Q: The target is a ribosomal L7Ae/L30e/S12e/Gadd45 family protein from Savagea: MSYEKVAKANQTIIGIKQTLKTIRAGKAVEIVIAHDADANLLLPILEEANKRQLPVTYVESKKALGEAAGIQVAASIVTLIE

The starting nanobody, numbered sequentially, is: QVQLVESGGGLVQAGGSLRLSCAASGSHVDFSVMGWYRQAPGKQRELVAAITFKSNVAYADSVKGRFTLSRDNAKNTVYLQMNSLKPEDTAVYYCNVMYDHPYWGQGTQVTVSS

Co-folded model of the target and the binder:
């Protein structure tokens, strides 16, 4: 399951700014997006992911995604790296 | 597999309106962010608008206030209402969904005459 993959990942990046940096450096393997995320925050991520054909996985809520990533706040995006 | 079927393009005078539709089918389309890109001759494809499954919408600055993107999740269809069209809106418009791969429609031509 997508939340389980996040919870078990050894290396994750959280947040929009760090995700963009990671994608542009060619280190991102998969992007997990909460479908209640703010679309304005997603635009640059989607453009870069589209260009690089990165897999995108969608999950139900920012709250559950943050919990899966092991943080005490909601997360709109969690990026998996090698 | 995801299939995207676009409709609604055409020729319109400046100041006019068009409504584009994109119906998505296949597994994994649920919960996806869907959007519209456009490509004018000699230019790179650019993002026009994107909508989340919860109908949160973002627009490119160049279309904000003139275009409205909505979705009908029961039909997995998104609609782009384009008002106050300008000649610079002339382009091929592509529907997009981002999942395991980017999926694209065939494109629909929008031509705005002066």

Where do they meet?

A: The site spans the target's loop at His35, a helical stretch from Ala39 to Asn50, and a loop leading into the strand from Val56 to Tyr58. All three nanobody CDRs and some framework residues take part. Every structure and outcome here is a model's prediction, untested by experiment.

Q: What does F31M do, in CDR1?

A: The modelled interface is about as good as before. Methionine rests against target His35 as phenylalanine does, suggesting that the ring is dispensable. The starting design remains the running best.

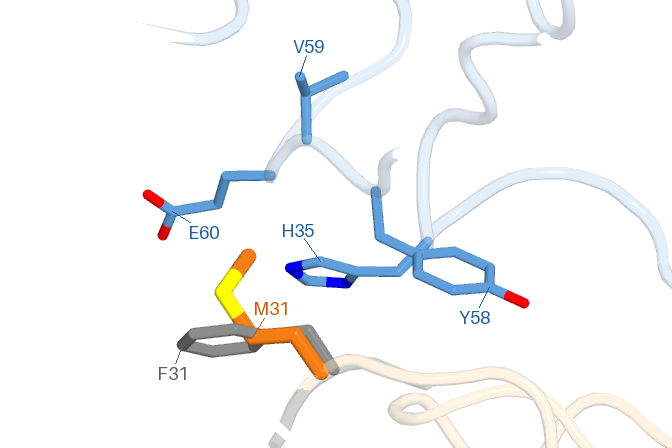
F31M is shown near target His35 and Tyr58, with the old side chain gray, the new one orange and target residues blue. The close-ups each come from a single predicted structure, whose polar contacts are dashed; the discussion ignores those that don't recur across predictions.

Q: And A50R with Y99G?

A: This variant is less likely to bind, by the model, and has no reliable placement. Binder Ala50 in CDR2 grazes target Ala39 and Leu43, while Tyr99 in CDR3 pairs its backbone with target Val56. Arginine may crowd a nonpolar patch, or glycine may loosen the pairing.

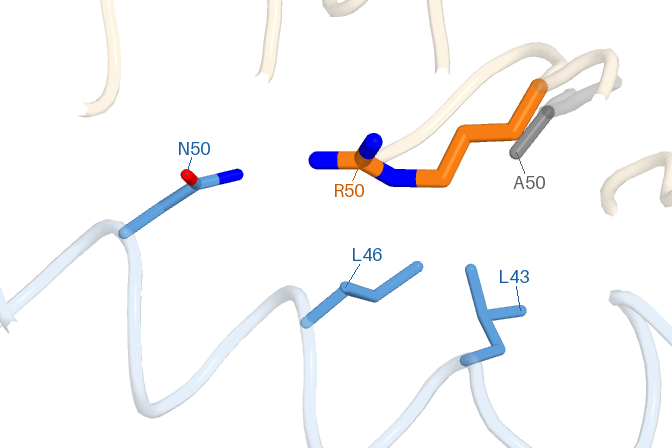
A50R is shown with target Leu43, Leu46 and Asn50.

Q: What about T52H, in CDR2?

A: The modelled interface deteriorates. Threonine sits against target Ala39, and with histidine the model settles on no clear arrangement. The ring is perhaps too bulky there.

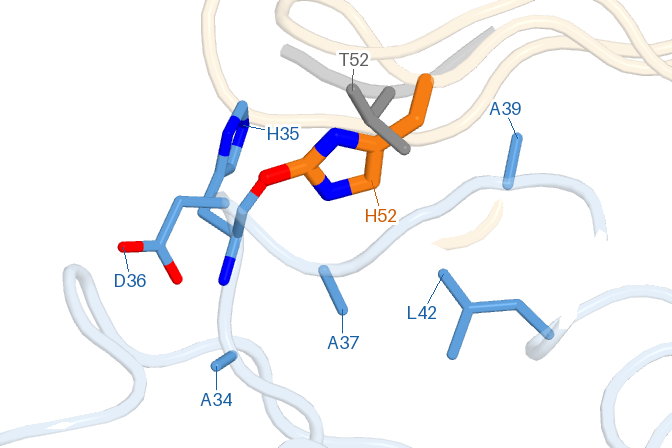
T52H is shown with target His35, Ala37 and Ala39.

Q: How does A58T fare, also in CDR2?

A: By the model, it is less likely to bind. The alanine nestles against target Ala39, Asn40 and Leu43. Threonine leaves the docking uncertain, which suggests little room for a branched side chain.

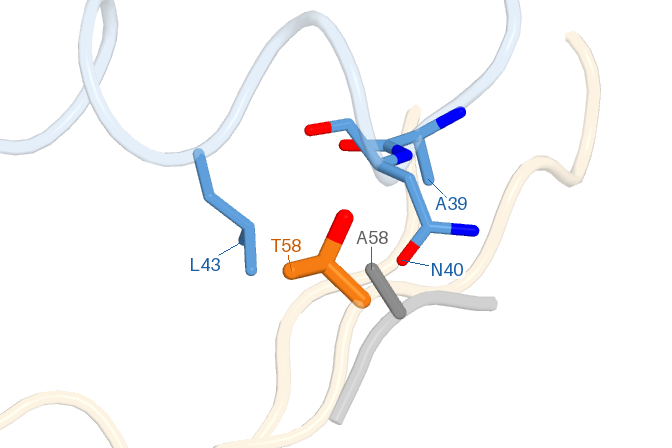
A58T is laid onto the earlier design's pose beside target Ala39, Asn40 and Leu43.

Q: And A58F together with P102N?

A: The modelled interface deteriorates, leaving no dependable pose. Phenylalanine could overfill the same spot, but CDR3 also gives up a rigid proline that lies against target Asn50 and Gln53. Either could be responsible.

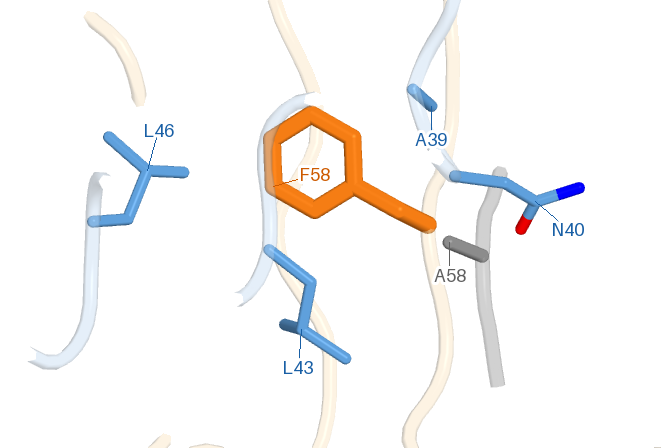
A58F is shown with target Ala39, Asn40, Leu43 and Leu46.

Q: What of S32V with A58V?

A: Binding is less likely, by the model, which cannot place this variant with confidence. Binder Ser32 in CDR1 originally touches target Tyr58. Valine at binder position 58 branches like threonine, so crowding is plausible, though the two effects cannot be separated.

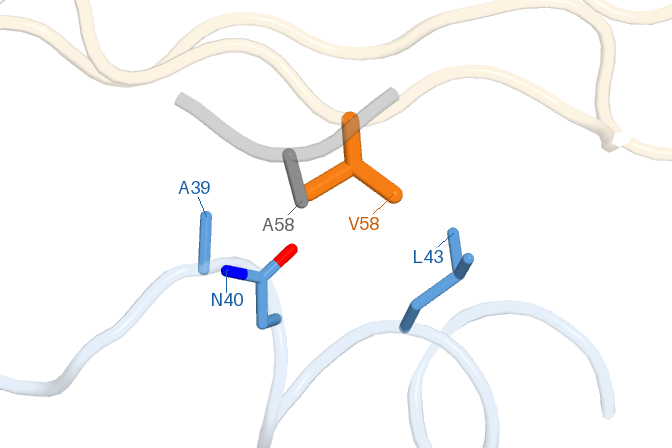
A58V is shown with target Ala39, Asn40 and Leu43.

Q: What happens with K54L, in CDR2?

A: The modelled interface improves, and this becomes the running best. Lysine contacts target His35, whereas leucine reaches both His35 and Asp36. A compact nonpolar side chain may fit this loop more snugly than a flexible charged one, even beside an aspartate.

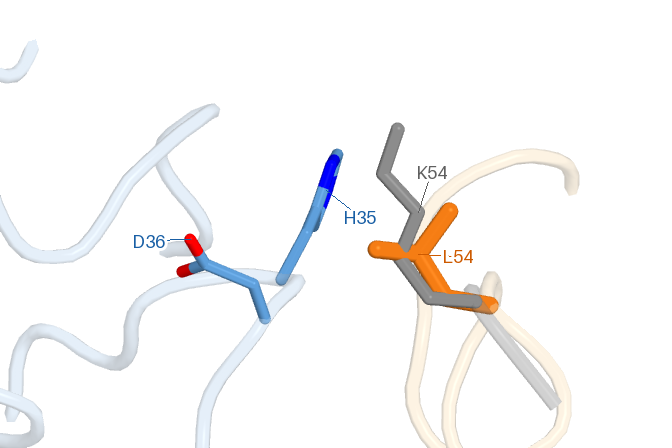
K54L is shown with target His35 and Asp36.

Q: And M98I with D100A, both in CDR3?

A: That pair is less likely to bind, by the model. Isoleucine keeps the backbone hydrogen bond to target Tyr58 but trades methionine's contacts with Ala49 and Asn50 for Leu46. Alanine lies against target Gln53, Leu54 and Pro55, making fuller contact than aspartate. However, binder Tyr37 and Asn96 lose hydrogen bonds to target Asn50, and binder Val33 loses one to Tyr58, which may outweigh the added packing.

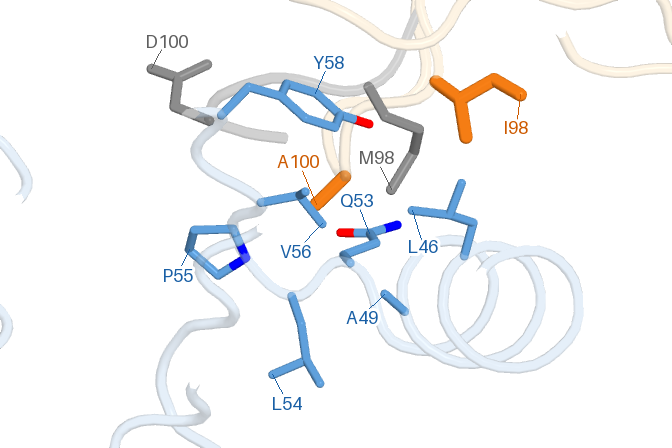
M98I and D100A are shown with target Leu46, Ala49, Gln53, Pro55 and Tyr58.

Q: What does A58G do?

A: It is more likely to bind, by the model, and joins K54L in the running best. Glycine only brushes target Ala39, Asn40 and Leu43. Meanwhile binder Thr52 shifts from Ala39 to target His35, and both it and binder Phe53 gain hydrogen bonds there. Removing the methyl group seemingly lets CDR2 settle differently, consistent with the setbacks for larger residues.

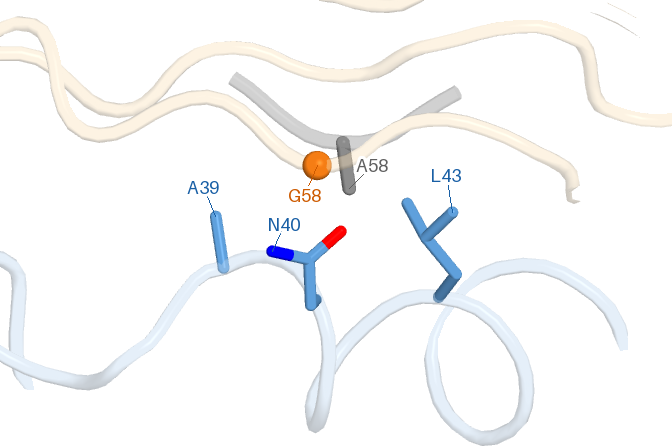
A58G is shown with target Ala39, Asn40 and Leu43.

Q: How about F31G with M98N?

A: The modelled interface improves, and both are carried forward. In the running best, binder residue 31 holds target His35 through a backbone hydrogen bond, which glycine preserves. Asparagine keeps methionine's contact with target Val56 and backbone bond to Tyr58, loses Ala49, and adds a hydrogen bond to Asn50. Binder Asn56 also moves its hydrogen bond from target His35 to Ala39. The new polar partner for Asn50 plausibly helps, but neither replacement is isolated.

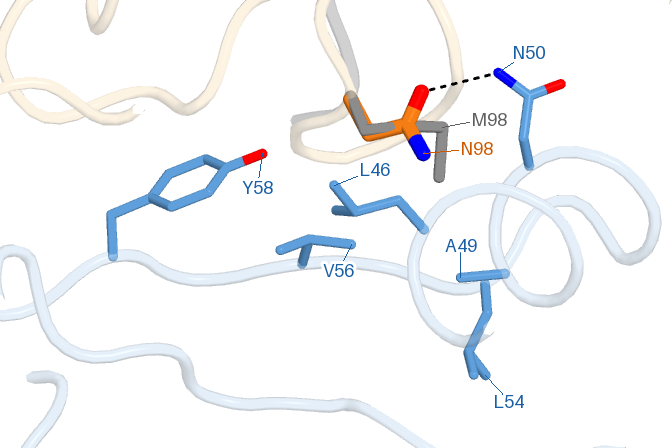
M98N is shown with target Ala49, Asn50, Val56 and Tyr58.

Q: And G31S with A50E?

A: This variant is far less likely to bind, by the model, and lacks a credible pose. Binder Ala50 lightly touches target Ala39, Leu43 and Leu46, so glutamate would probably bury a charge among nonpolar groups. Serine might also disturb the backbone bond to target His35.

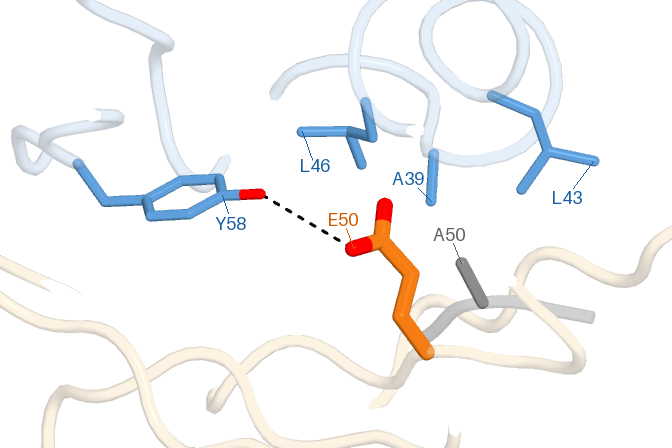
A50E is shown with target Ala39, Leu43 and Leu46.

Q: What comes of T52F with G58F?

A: The modelled interface deteriorates sharply, with no trustworthy arrangement left. Two rings replace small residues facing the target around Ala39 and Leu43. Crowding would fit the earlier results at both positions.

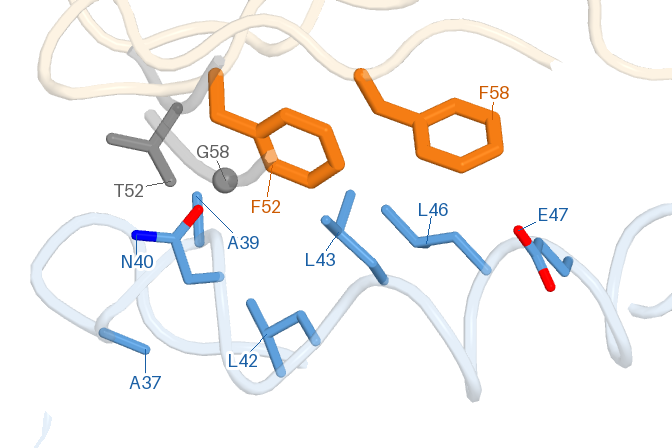
T52F and G58F are shown with target Ala39, Asn40 and Leu43.

Q: And S32N with D100R?

A: Binding becomes more likely, by the model, and both enter the running best. Asparagine touches target Tyr58, as serine does. Asp100 only skims target Gln53 and Pro55, whereas Arg100 takes over the backbone pairing with Val56 from binder Tyr99. Binder Asn98 gains hydrogen bonds to the backbone of target Leu54 and Val56. CDR3 may thus fit the strand better, though the credit cannot be divided and no salt bridge appears.

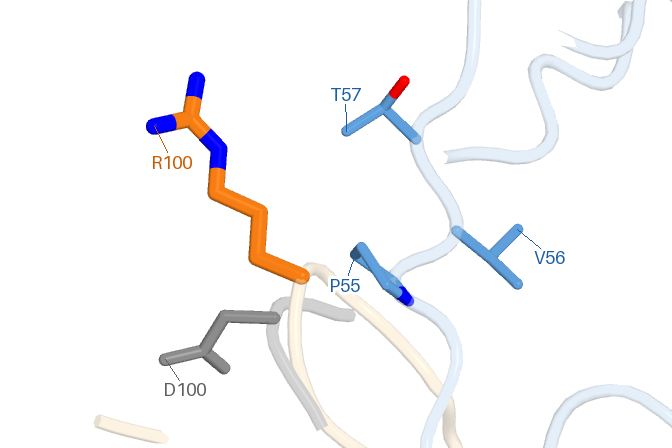
D100R is shown with target Pro55, Val56 and Thr57.

Q: What does N98A do?

A: The modelled interface deteriorates greatly. Alanine retains the backbone bond to target Tyr58 but loses asparagine's hydrogen bonds to Asn50, Leu54 and Val56, along with its packing. Binder contacts with target Leu46 and Ala39 disappear too. This lone replacement suggests that the asparagine side chain anchors the wider interface.

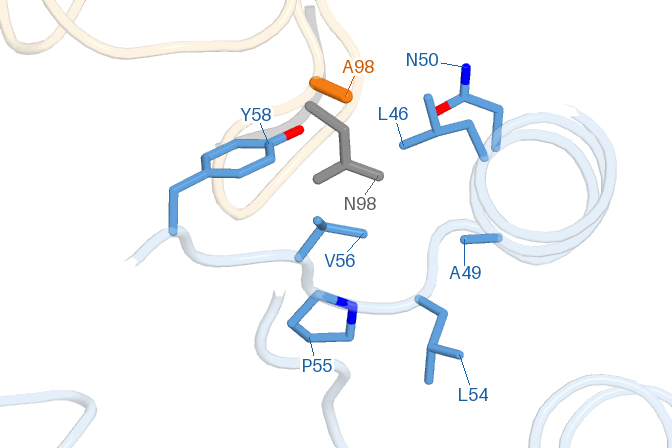
N98A is shown with target Asn50, Leu54, Val56 and Tyr58.

Q: And G31F with N98I?

A: By the model, the variant is much less likely to bind. Phenylalanine makes no consistent contact, so glycine's bond to target His35 is gone. Isoleucine touches target Asn50 and Val56 and keeps the backbone bond to Tyr58, but its side chain cannot form hydrogen bonds. Bulk seems a poor substitute for the amide, although both replacements may contribute.

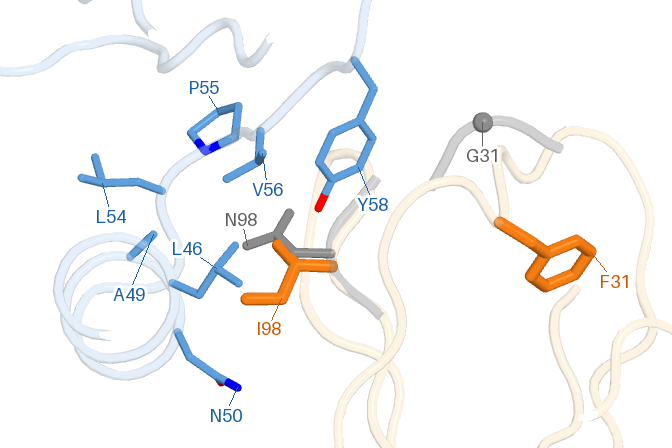
N98I and G31F are shown with target Asn50, Leu54, Val56 and Tyr58.

Q: What about N32R?

A: The modelled interface deteriorates. Arginine lies against target Tyr58 just as asparagine does, and binder Tyr99 gains a contact with target Thr57. The contacts do not explain the decline.

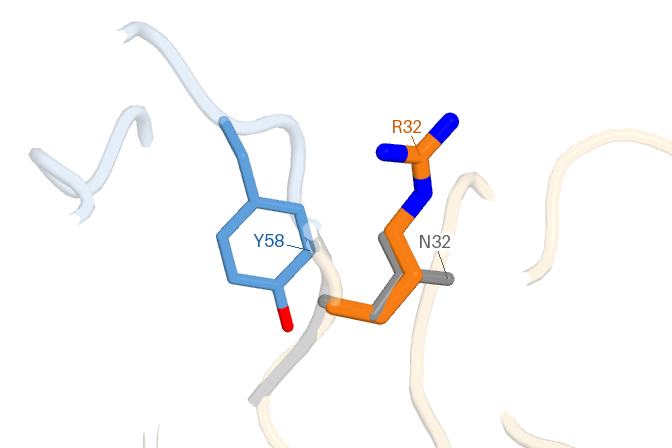
N32R is shown with target Tyr58.

Q: Which design is best overall?

A: The one carrying F31G, S32N, K54L, A58G, M98N and D100R. Its interface is confidently predicted, and by the model it is far more likely to bind than the starting design.

Its sequence is: QVQLVESGGGLVQAGGSLRLSCAASGSHVDGNVMGWYRQAPGKQRELVAAITFLSNVGYADSVKGRFTLSRDNAKNTVYLQMNSLKPEDTAVYYCNVNYRHPYWGQGTQVTVSS

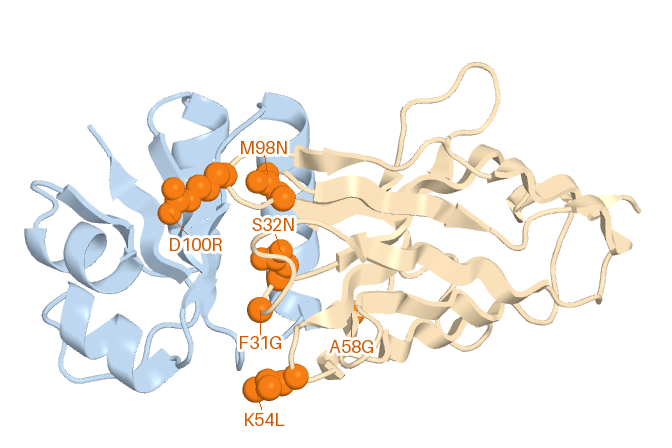
The final complex is shown with the target pale blue, the binder pale orange and side chains that differ from the start as orange spheres.

Q: What does this target want from a binder?

A: The predictions favor a polar anchor at binder position 98, where asparagine bonds to target Asn50 and the backbone of Leu54 and Val56. Binder Tyr37 and Asn96 also bond to Asn50, and Arg100 pairs with the target strand through its backbone.

Around that anchor, they favor nonpolar packing: binder Val33 against target Leu46 and Tyr58, Leu47 against Leu43, and Phe53 and Leu54 against the His35 loop. Binder position 31 can hold that loop with its backbone alone.

Facing the target helix, they favor small residues: alanine at binder position 50, threonine at 52 and glycine at 58. They disfavor larger side chains at 52 and 58, arginine at 32, loss of the amide at 98 and, on the evidence of paired replacements only, long charged side chains at 50.